Student: The target is the type A flavoprotein FprA, possibly just one domain of it: MPKVVVVYLSTSGNTKAMADAIVDGANSRNADAKAVNFHEAKIEDIIAADAIAIGSSTFHYKMLPPMEKFIENLKKANVAGKVGAAFGSYGWSGEAPVMIAEKMRELGMNVIDPVLRIQYQPTEKDLDECKRLGKDIVSKVKKIAEKPTRAGSGSKLEDASVREVKMGEGGH
The starting binder is this nanobody: EVQLVESGGGLVQAGGSLGLSCSASGLTFSSYYTGWYRQAPGKQREFVARISTRGSTDYADTVKGRFTISRDNAKNTVYLQMNSLKPEDTAVYYCSSFSLVDGEYWGQGTLVTVSS

Predicted complex (target, then binder):
Amino acid sequence: MPKVVVVYLSTSGNTKAMADAIVDGANSRNADAKAVNFHEAKIEDIIAADAIAIGSSTFHYKMLPPMEKFIENLKKANVAGKVGAAFGSYGWSGEAPVMIAEKMRELGMNVIDPVLRIQYQPTEKDLDECKRLGKDIVSKVKKIAEKPTRAGSGSKLEDASVREVKMGEGGH
Amino acid sequence: EVQLVESGGGLVQAGGSLGLSCSASGLTFSSYYTGWYRQAPGKQREFVARISTRGSTDYADTVKGRFTISRDNAKNTVYLQMNSLKPEDTAVYYCSSFSLVDGEYWGQGTLVTVSS
């Protein structure tokens, strides 16, 4: 049973709602998934996890400093080779999840593309996409576990592209 | 302003026992991965023992069966009981706590000298 930890930093509850939907999606595929506020995340749970999803709000075109520190401290959890995913909500700009994904790759994680971000409060459609991300996380964990290590069949075919859920003025 | 303060160091004869304490202000040990490390003169700091947030313990091979780490949540204190002490256990012993949010905190150390 894949162990999935979904860590979030949520300023308004929107990123938490995304995290909960990711957990629901992962658990629908027979995972042991849980969401945890980053303040409450325990390193032994990260060490034991097969996959880590990290979600954060964006502040001033960058990752919030507490989340940046959290990710630097992940070096101590030996996360290389684990499945990674990044997500978040934003109001002004949405760079934090992209920066998170880049840092997770630097740590040697197998990061799922694209990075999932949404503007403002998640709609039902947005939450359905979060559930799909949860399912995709579990599928990637299972695929890696099923294959000979040399085959590298968990190939990374896509960059950390951003899929933006529109809330803009001109595109209503 | 987290502070870790070690106590209980001193001089002890080989084969003897000594108990170290680490008290904290500004953090609650039950939320941290806490351990003991030691550094002998001219040597690198090395791991001794640690206790997880859930109370799981881990030890260096060189101290297994002789040393015991424990935590008292009510007193917010982590202990290292050292038995069957050897001259090679002579070192400055440091308490260190870690969380993913805050990173590492270190105490100032307490000297343990084991004479033959």
How does it sit?

Tutor: The structures and binding effects here are model predictions, not experimental findings. Numbering runs sequentially along each chain, without an antibody scheme. The binder's CDR3 lies against a helical surface, with L100 among target A41, I43, F70, N73 and L74. Y33 in CDR1 touches target I43, while T53 and R54 in CDR2 meet the target's acidic E44 and D45.

Student: Binder Y33 rests on target I43, and S52 grazes E44. How would Y33I with S52G change the interaction?

Tutor: It is predicted to strengthen it greatly, so this becomes the working design. The pose shifts, and I33 touches target I43 and E44. Binder R54 gains contact with K42 but loses its bonds to E44. Smaller side chains may allow closer seating, though neither mutation is tested alone.

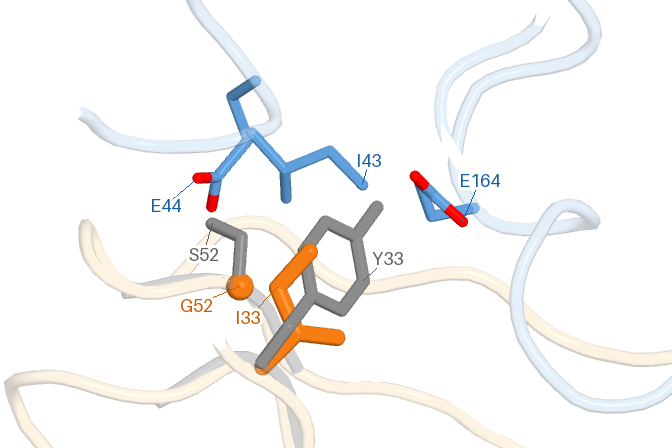
Y33I and S52G near target I43, E44 and E164, with the old binder overlaid on the new pose; old side chains are gray, new ones orange and target residues blue. Each close-up shows one of several predicted models, with close polar atoms joined by dashes; the discussion ignores those that don't recur across predictions.

Student: What would you expect from I33F, T53S, R54E and D102T? I33 touches target I43 and E44, T53 hydrogen-bonds to E44, R54 pairs with D45, and D102 makes a backbone bond to K69.

Tutor: Expect much weaker binding, probably. No reliable pose emerges. Glutamate at 54 might repel target D45, but any of the mutations could contribute.

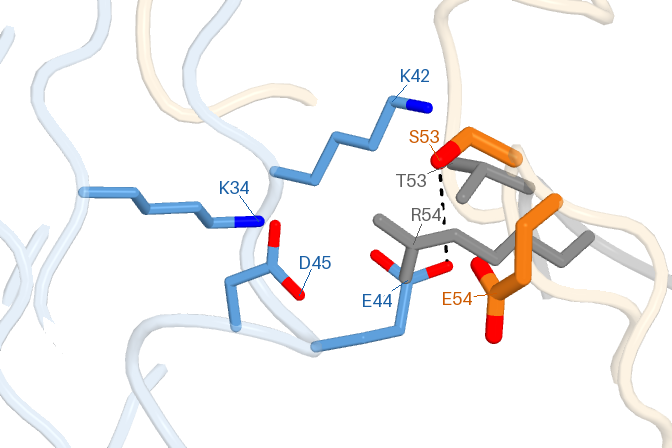
R54E and T53S near target K34, K42, E44 and D45.

Student: Is binding preserved with I33V, R50Y, R54Y and F98Y? Besides I33 and R54, this alters R50, which has no steady contact, and F98, which lies against target I43, N73 and K76.

Tutor: No, predicted binding falls sharply, and the placement is uncertain. Tyrosine cannot replace the salt bridge to target D45, which may be part of the cause.

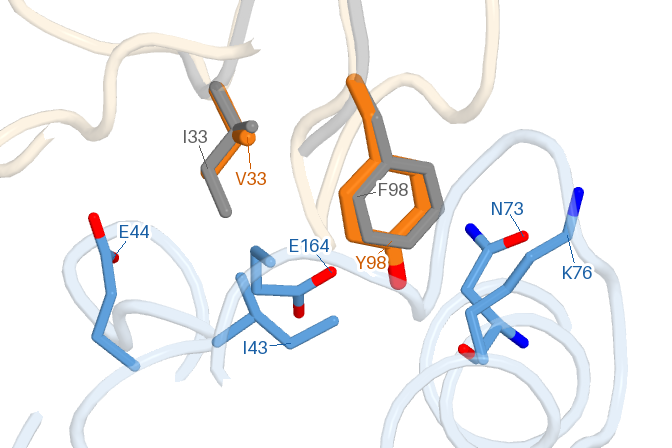
F98Y and I33V overlaid on the earlier pose, near target I43, E44, N73, K76 and E164.

Student: D58 in CDR2 has no steady partner, and V101 in CDR3 touches target F38 and H39. What would D58Y with V101A do?

Tutor: They would strengthen predicted binding, and both join the working design. The pose shifts: A101 keeps target F38, binder L100 reaches I46, and binder S30 gains a backbone bond to K42. Y58 has no steady partner either. Alanine may let the loop settle, though its share is unclear.

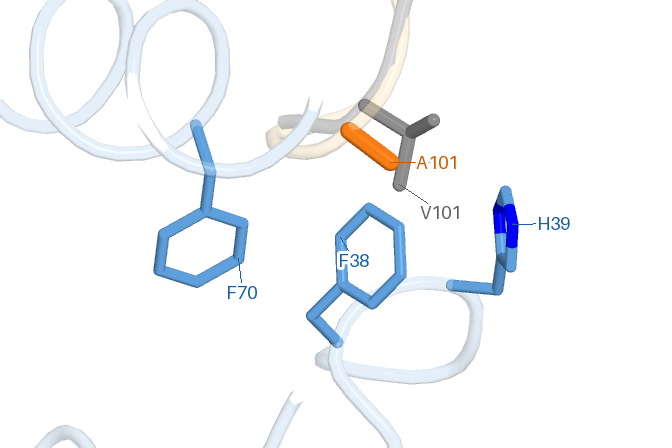
V101A near target F38, H39 and F70.

Student: What should I expect from Y58F with F98R? Y58 is unengaged, while F98 contacts target I43, N73, K76 and M167.

Tutor: Much weaker binding is likely, with no dependable pose. Arginine would put a positive charge near target K76 and remove a ring from nonpolar neighbors, a plausible but unisolated cause.

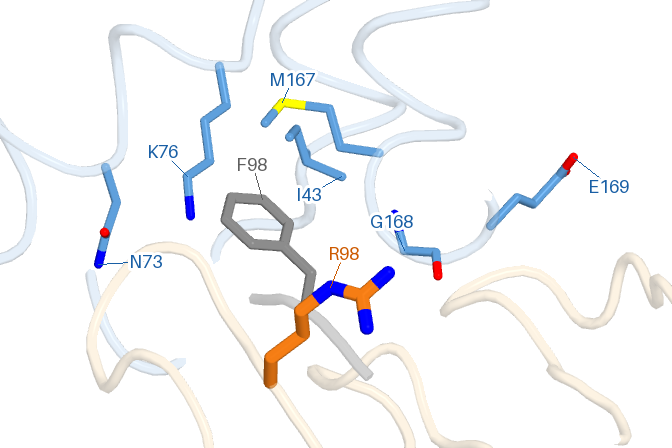
F98R near target I43, N73, K76, M167, G168 and E169.

Student: S97 brushes target M167, and L100 nestles among I43, I46, F70, N73 and L74. Does binding survive S97V with L100F?

Tutor: It is greatly reduced in the prediction. F100 keeps those neighbors and adds target A77, while binder R54 loses K42. The contacts don't explain so large a drop.

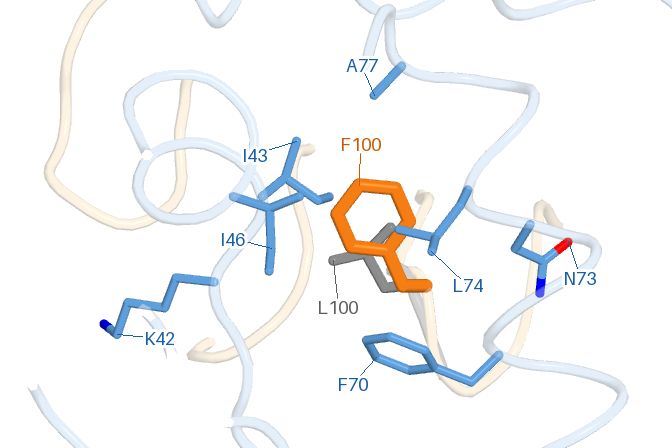
L100F among target K42, I43, I46, F70, N73, L74 and A77.

Student: How would S97H with L100A, at those same positions, affect the interaction?

Tutor: They would weaken it greatly, by prediction. A100 keeps its backbone bond to target N73 but packs only against F70. Alanine probably leaves the hydrophobic pocket underfilled, though H97 may also matter.

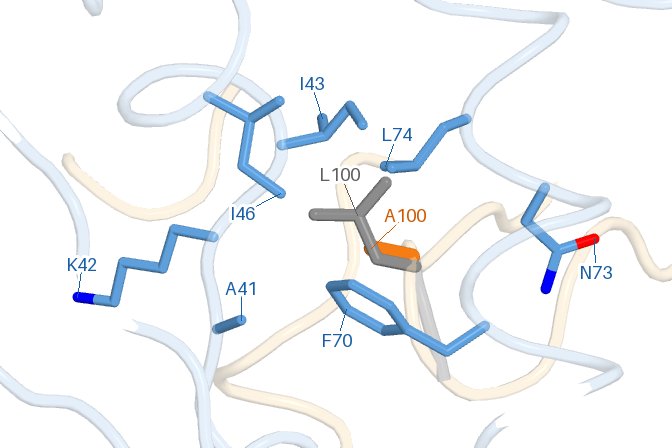
L100A among target A41, K42, I43, I46, F70, N73 and L74.

Student: T53 touches target K42 and hydrogen-bonds to E44. R54 touches K42, sits near K34 and pairs with D45. What would you expect from just T53S and R54E?

Tutor: Expect far weaker binding. S53 keeps the hydrogen bonds but loses the packing. E54 forms a salt bridge with target K42, yet sits near the like-charged D45. The new pairing apparently cannot cover the losses.

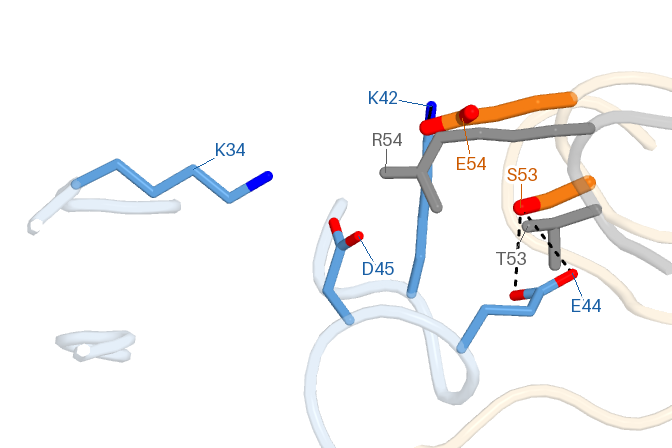
R54E and T53S beside target K34, K42, E44 and D45.

Student: S30 makes a backbone bond to target K42, and D102 now only skims K69 and N73. Is binding preserved with S30E and D102E?

Tutor: Yes, predicted binding is essentially preserved, and the working design stays. E30 loses its bond while E102 gains a backbone bond to target K69, perhaps an even trade.

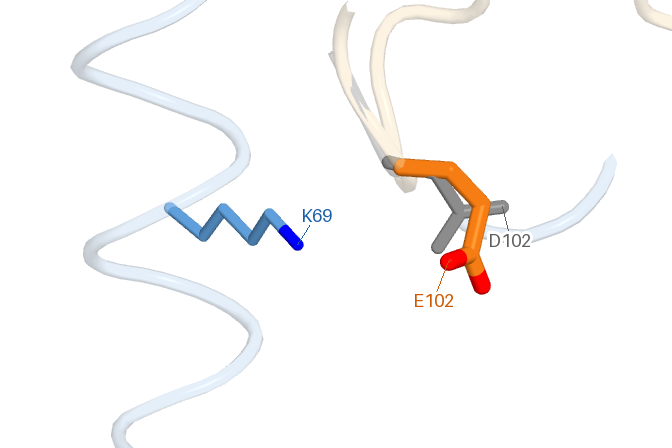
D102E near target K69.

Student: A101 touches target F38, and G103 grazes N73. How would A101V with G103P change things?

Tutor: They would greatly weaken predicted binding, leaving no trustworthy pose. Valine was accommodated at 101 earlier, so suspicion falls on proline restricting the CDR3 backbone.

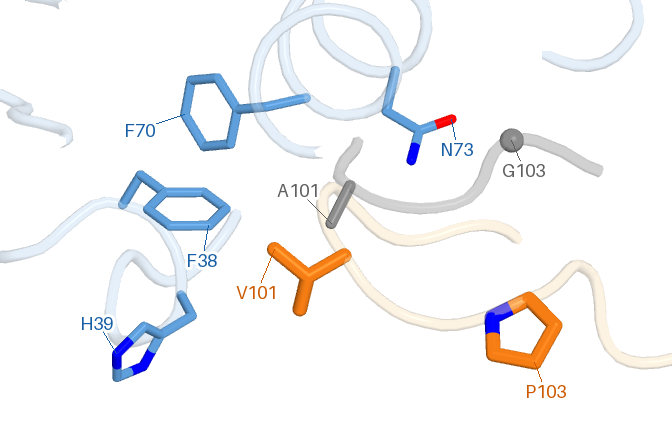
A101V and G103P near target F38, H39, F70 and N73.

Student: What would you expect from T53I with R54T, at the pair that bonds to target E44 and D45?

Tutor: Probably much weaker binding. I53 keeps its packing and backbone bond but has no hydroxyl for target E44. T54 gains a backbone bond to E44 but loses the D45 salt bridge. This acidic patch seems to want polar side-chain partners.

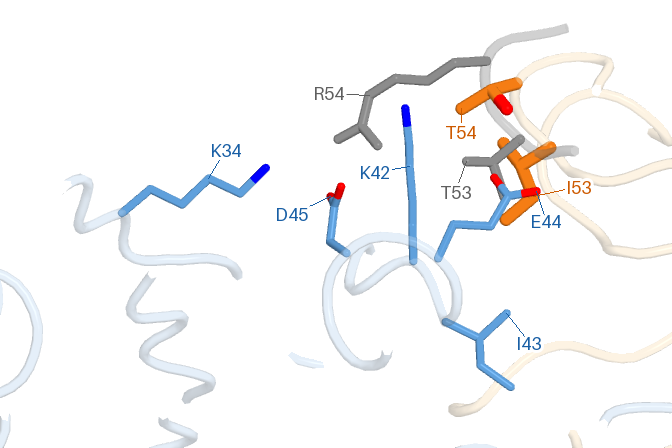
T53I and R54T near target K34, K42, I43, E44 and D45.

Student: Y58 lacks a steady contact, and A101 rests on target F38. Does binding hold with Y58E and A101E?

Tutor: No, the predicted loss is large. E58 scarcely reaches target K156. E101 touches F38 and hydrogen-bonds to H39, but binder L100 loses I46. A larger, charged neighbor may unseat the leucine.

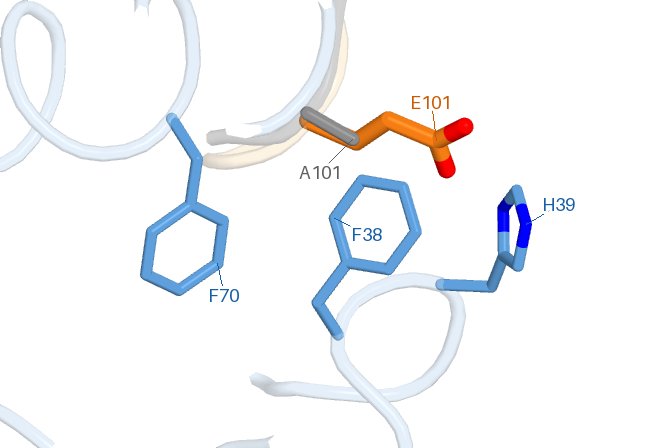
A101E near target F38, H39 and F70.

Student: L100 fills its pocket, while E104 pairs with target K76, touches M167 and bonds to the backbone of G168. What would L100T with E104D do?

Tutor: They would weaken modelled binding severely, and no clear pose is found. Both side chains get shorter, so threonine may underfill the pocket and aspartate may fall short of its partners.

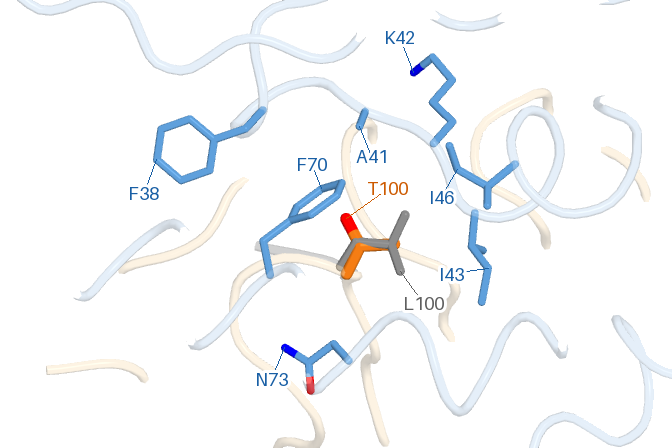
L100T overlaid on the earlier pose, near target F38, A41, K42, I43, I46, F70 and N73.

Student: And what should I expect from S30G with S99N? S30 has its backbone bond to target K42, and S99 brushes N73.

Tutor: Expect roughly unchanged binding, so neither is carried forward. G30 keeps the bond, which needs no side chain, and N99 only skims target H39 and N73.

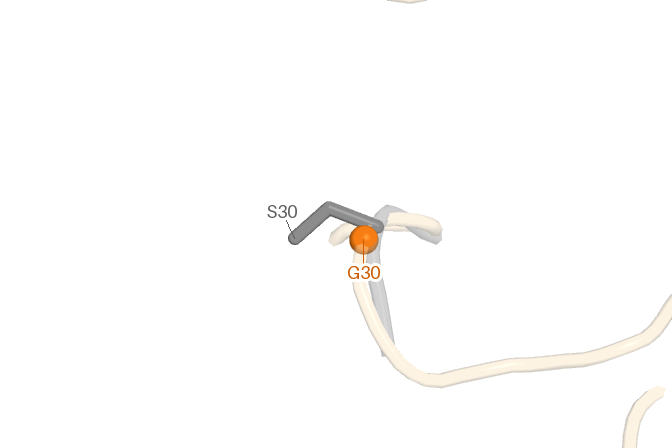
S30G, with no target residue close enough to draw.

Student: S96 and S97 graze target M167, D102 skims K69 and N73, and Y105 has no steady contact. Is binding preserved with S96T, S97A, D102G and Y105S?

Tutor: It is preserved and improved in the prediction, and all four enter the working design. G102 makes a backbone bond to target K69, binder I33 gains V162, and A101 gains H39. Meanwhile binder E104 loses its K76 salt bridge, and S30 and R54 lose their hold on K42. CDR3 may settle more comfortably, but no single mutation can take the credit.

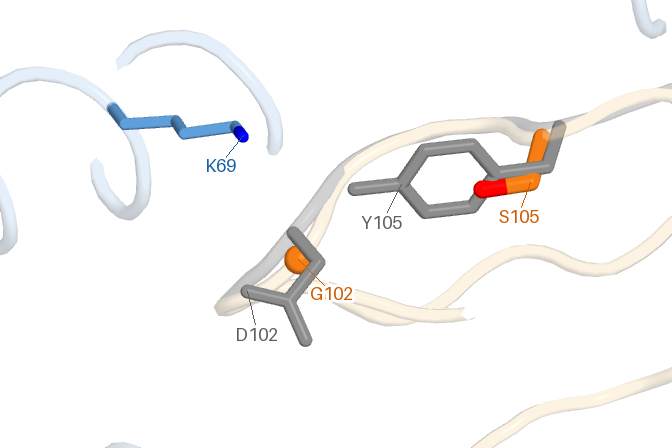
D102G and Y105S, with target K69.

Student: S99 lightly touches target N73, and A101 lies against F38 and H39. How would S99G with A101R alter the interaction?

Tutor: They would greatly weaken predicted binding, with no reliable placement. Arginine may crowd that spot, and glycine may loosen the loop.

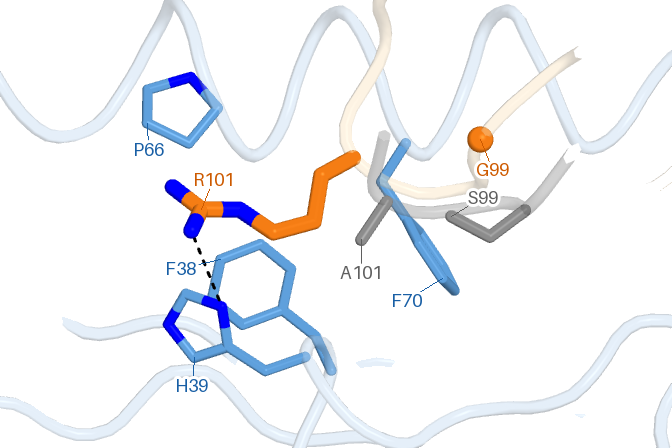
A101R and S99G near target F38, H39, P66 and F70.

Student: I33 contacts target I43, V162 and V165, and L100 occupies its pocket. What would you expect from I33E with L100S?

Tutor: Expect much weaker binding, again without a convincing pose. Both put polar groups against nonpolar surfaces, probably sacrificing the packing around target I43.

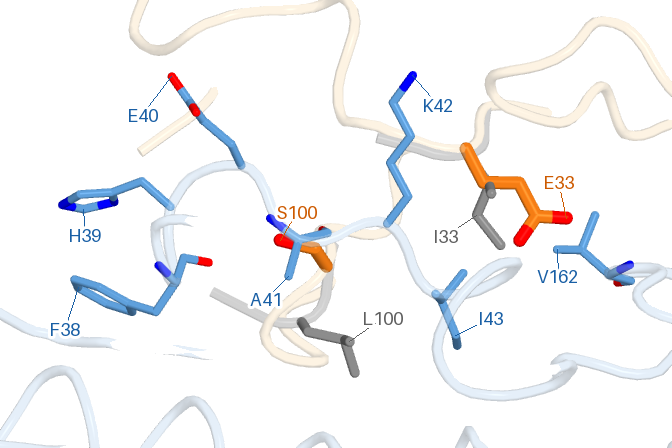
L100S and I33E overlaid on the earlier pose, near target F38, H39, E40, A41, K42, I43 and V162.

Student: Which design is best overall?

Tutor: The one carrying Y33I, S52G, D58Y, S96T, S97A, V101A, D102G and Y105S. It has a confident modelled interface and is predicted to bind far better than the start: EVQLVESGGGLVQAGGSLGLSCSASGLTFSSYITGWYRQAPGKQREFVARIGTRGSTYYADTVKGRFTISRDNAKNTVYLQMNSLKPEDTAVYYCTAFSLAGGESWGQGTLVTVSS

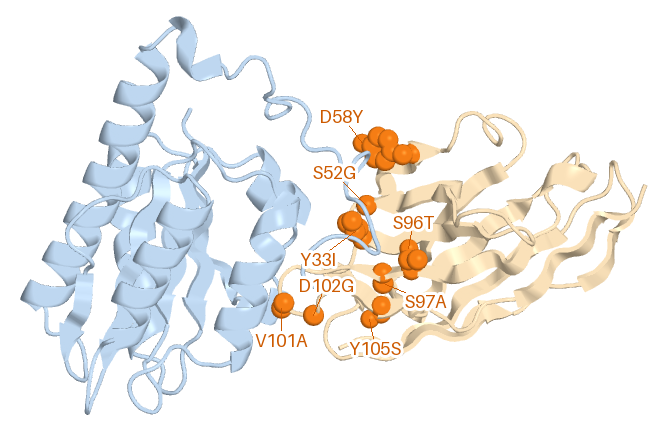
The final complex, with the target pale blue, the binder pale orange and side chains that differ from the start as orange spheres.

Student: So what does this target want from a binder?

Tutor: The predictions favor hydrophobic packing around target I43, from isoleucine at binder position 33, phenylalanine at 98 and leucine at 100. Beside that, they favor T53 hydrogen-bonding to target E44, R54 pairing with D45, a small nonpolar residue at 101 against F38 and H39, and a backbone bond from 102 to K69. In the final model, binder Y37, R50, Y58, E104 and W106 also hold the target stretch from S161 to G168.

The predictions disfavor resizing L100, placing charges at 33, 98 or 101, giving up the T53 and R54 pair, and putting proline at 103. Because mutations always came in groups, each of these preferences is an inference.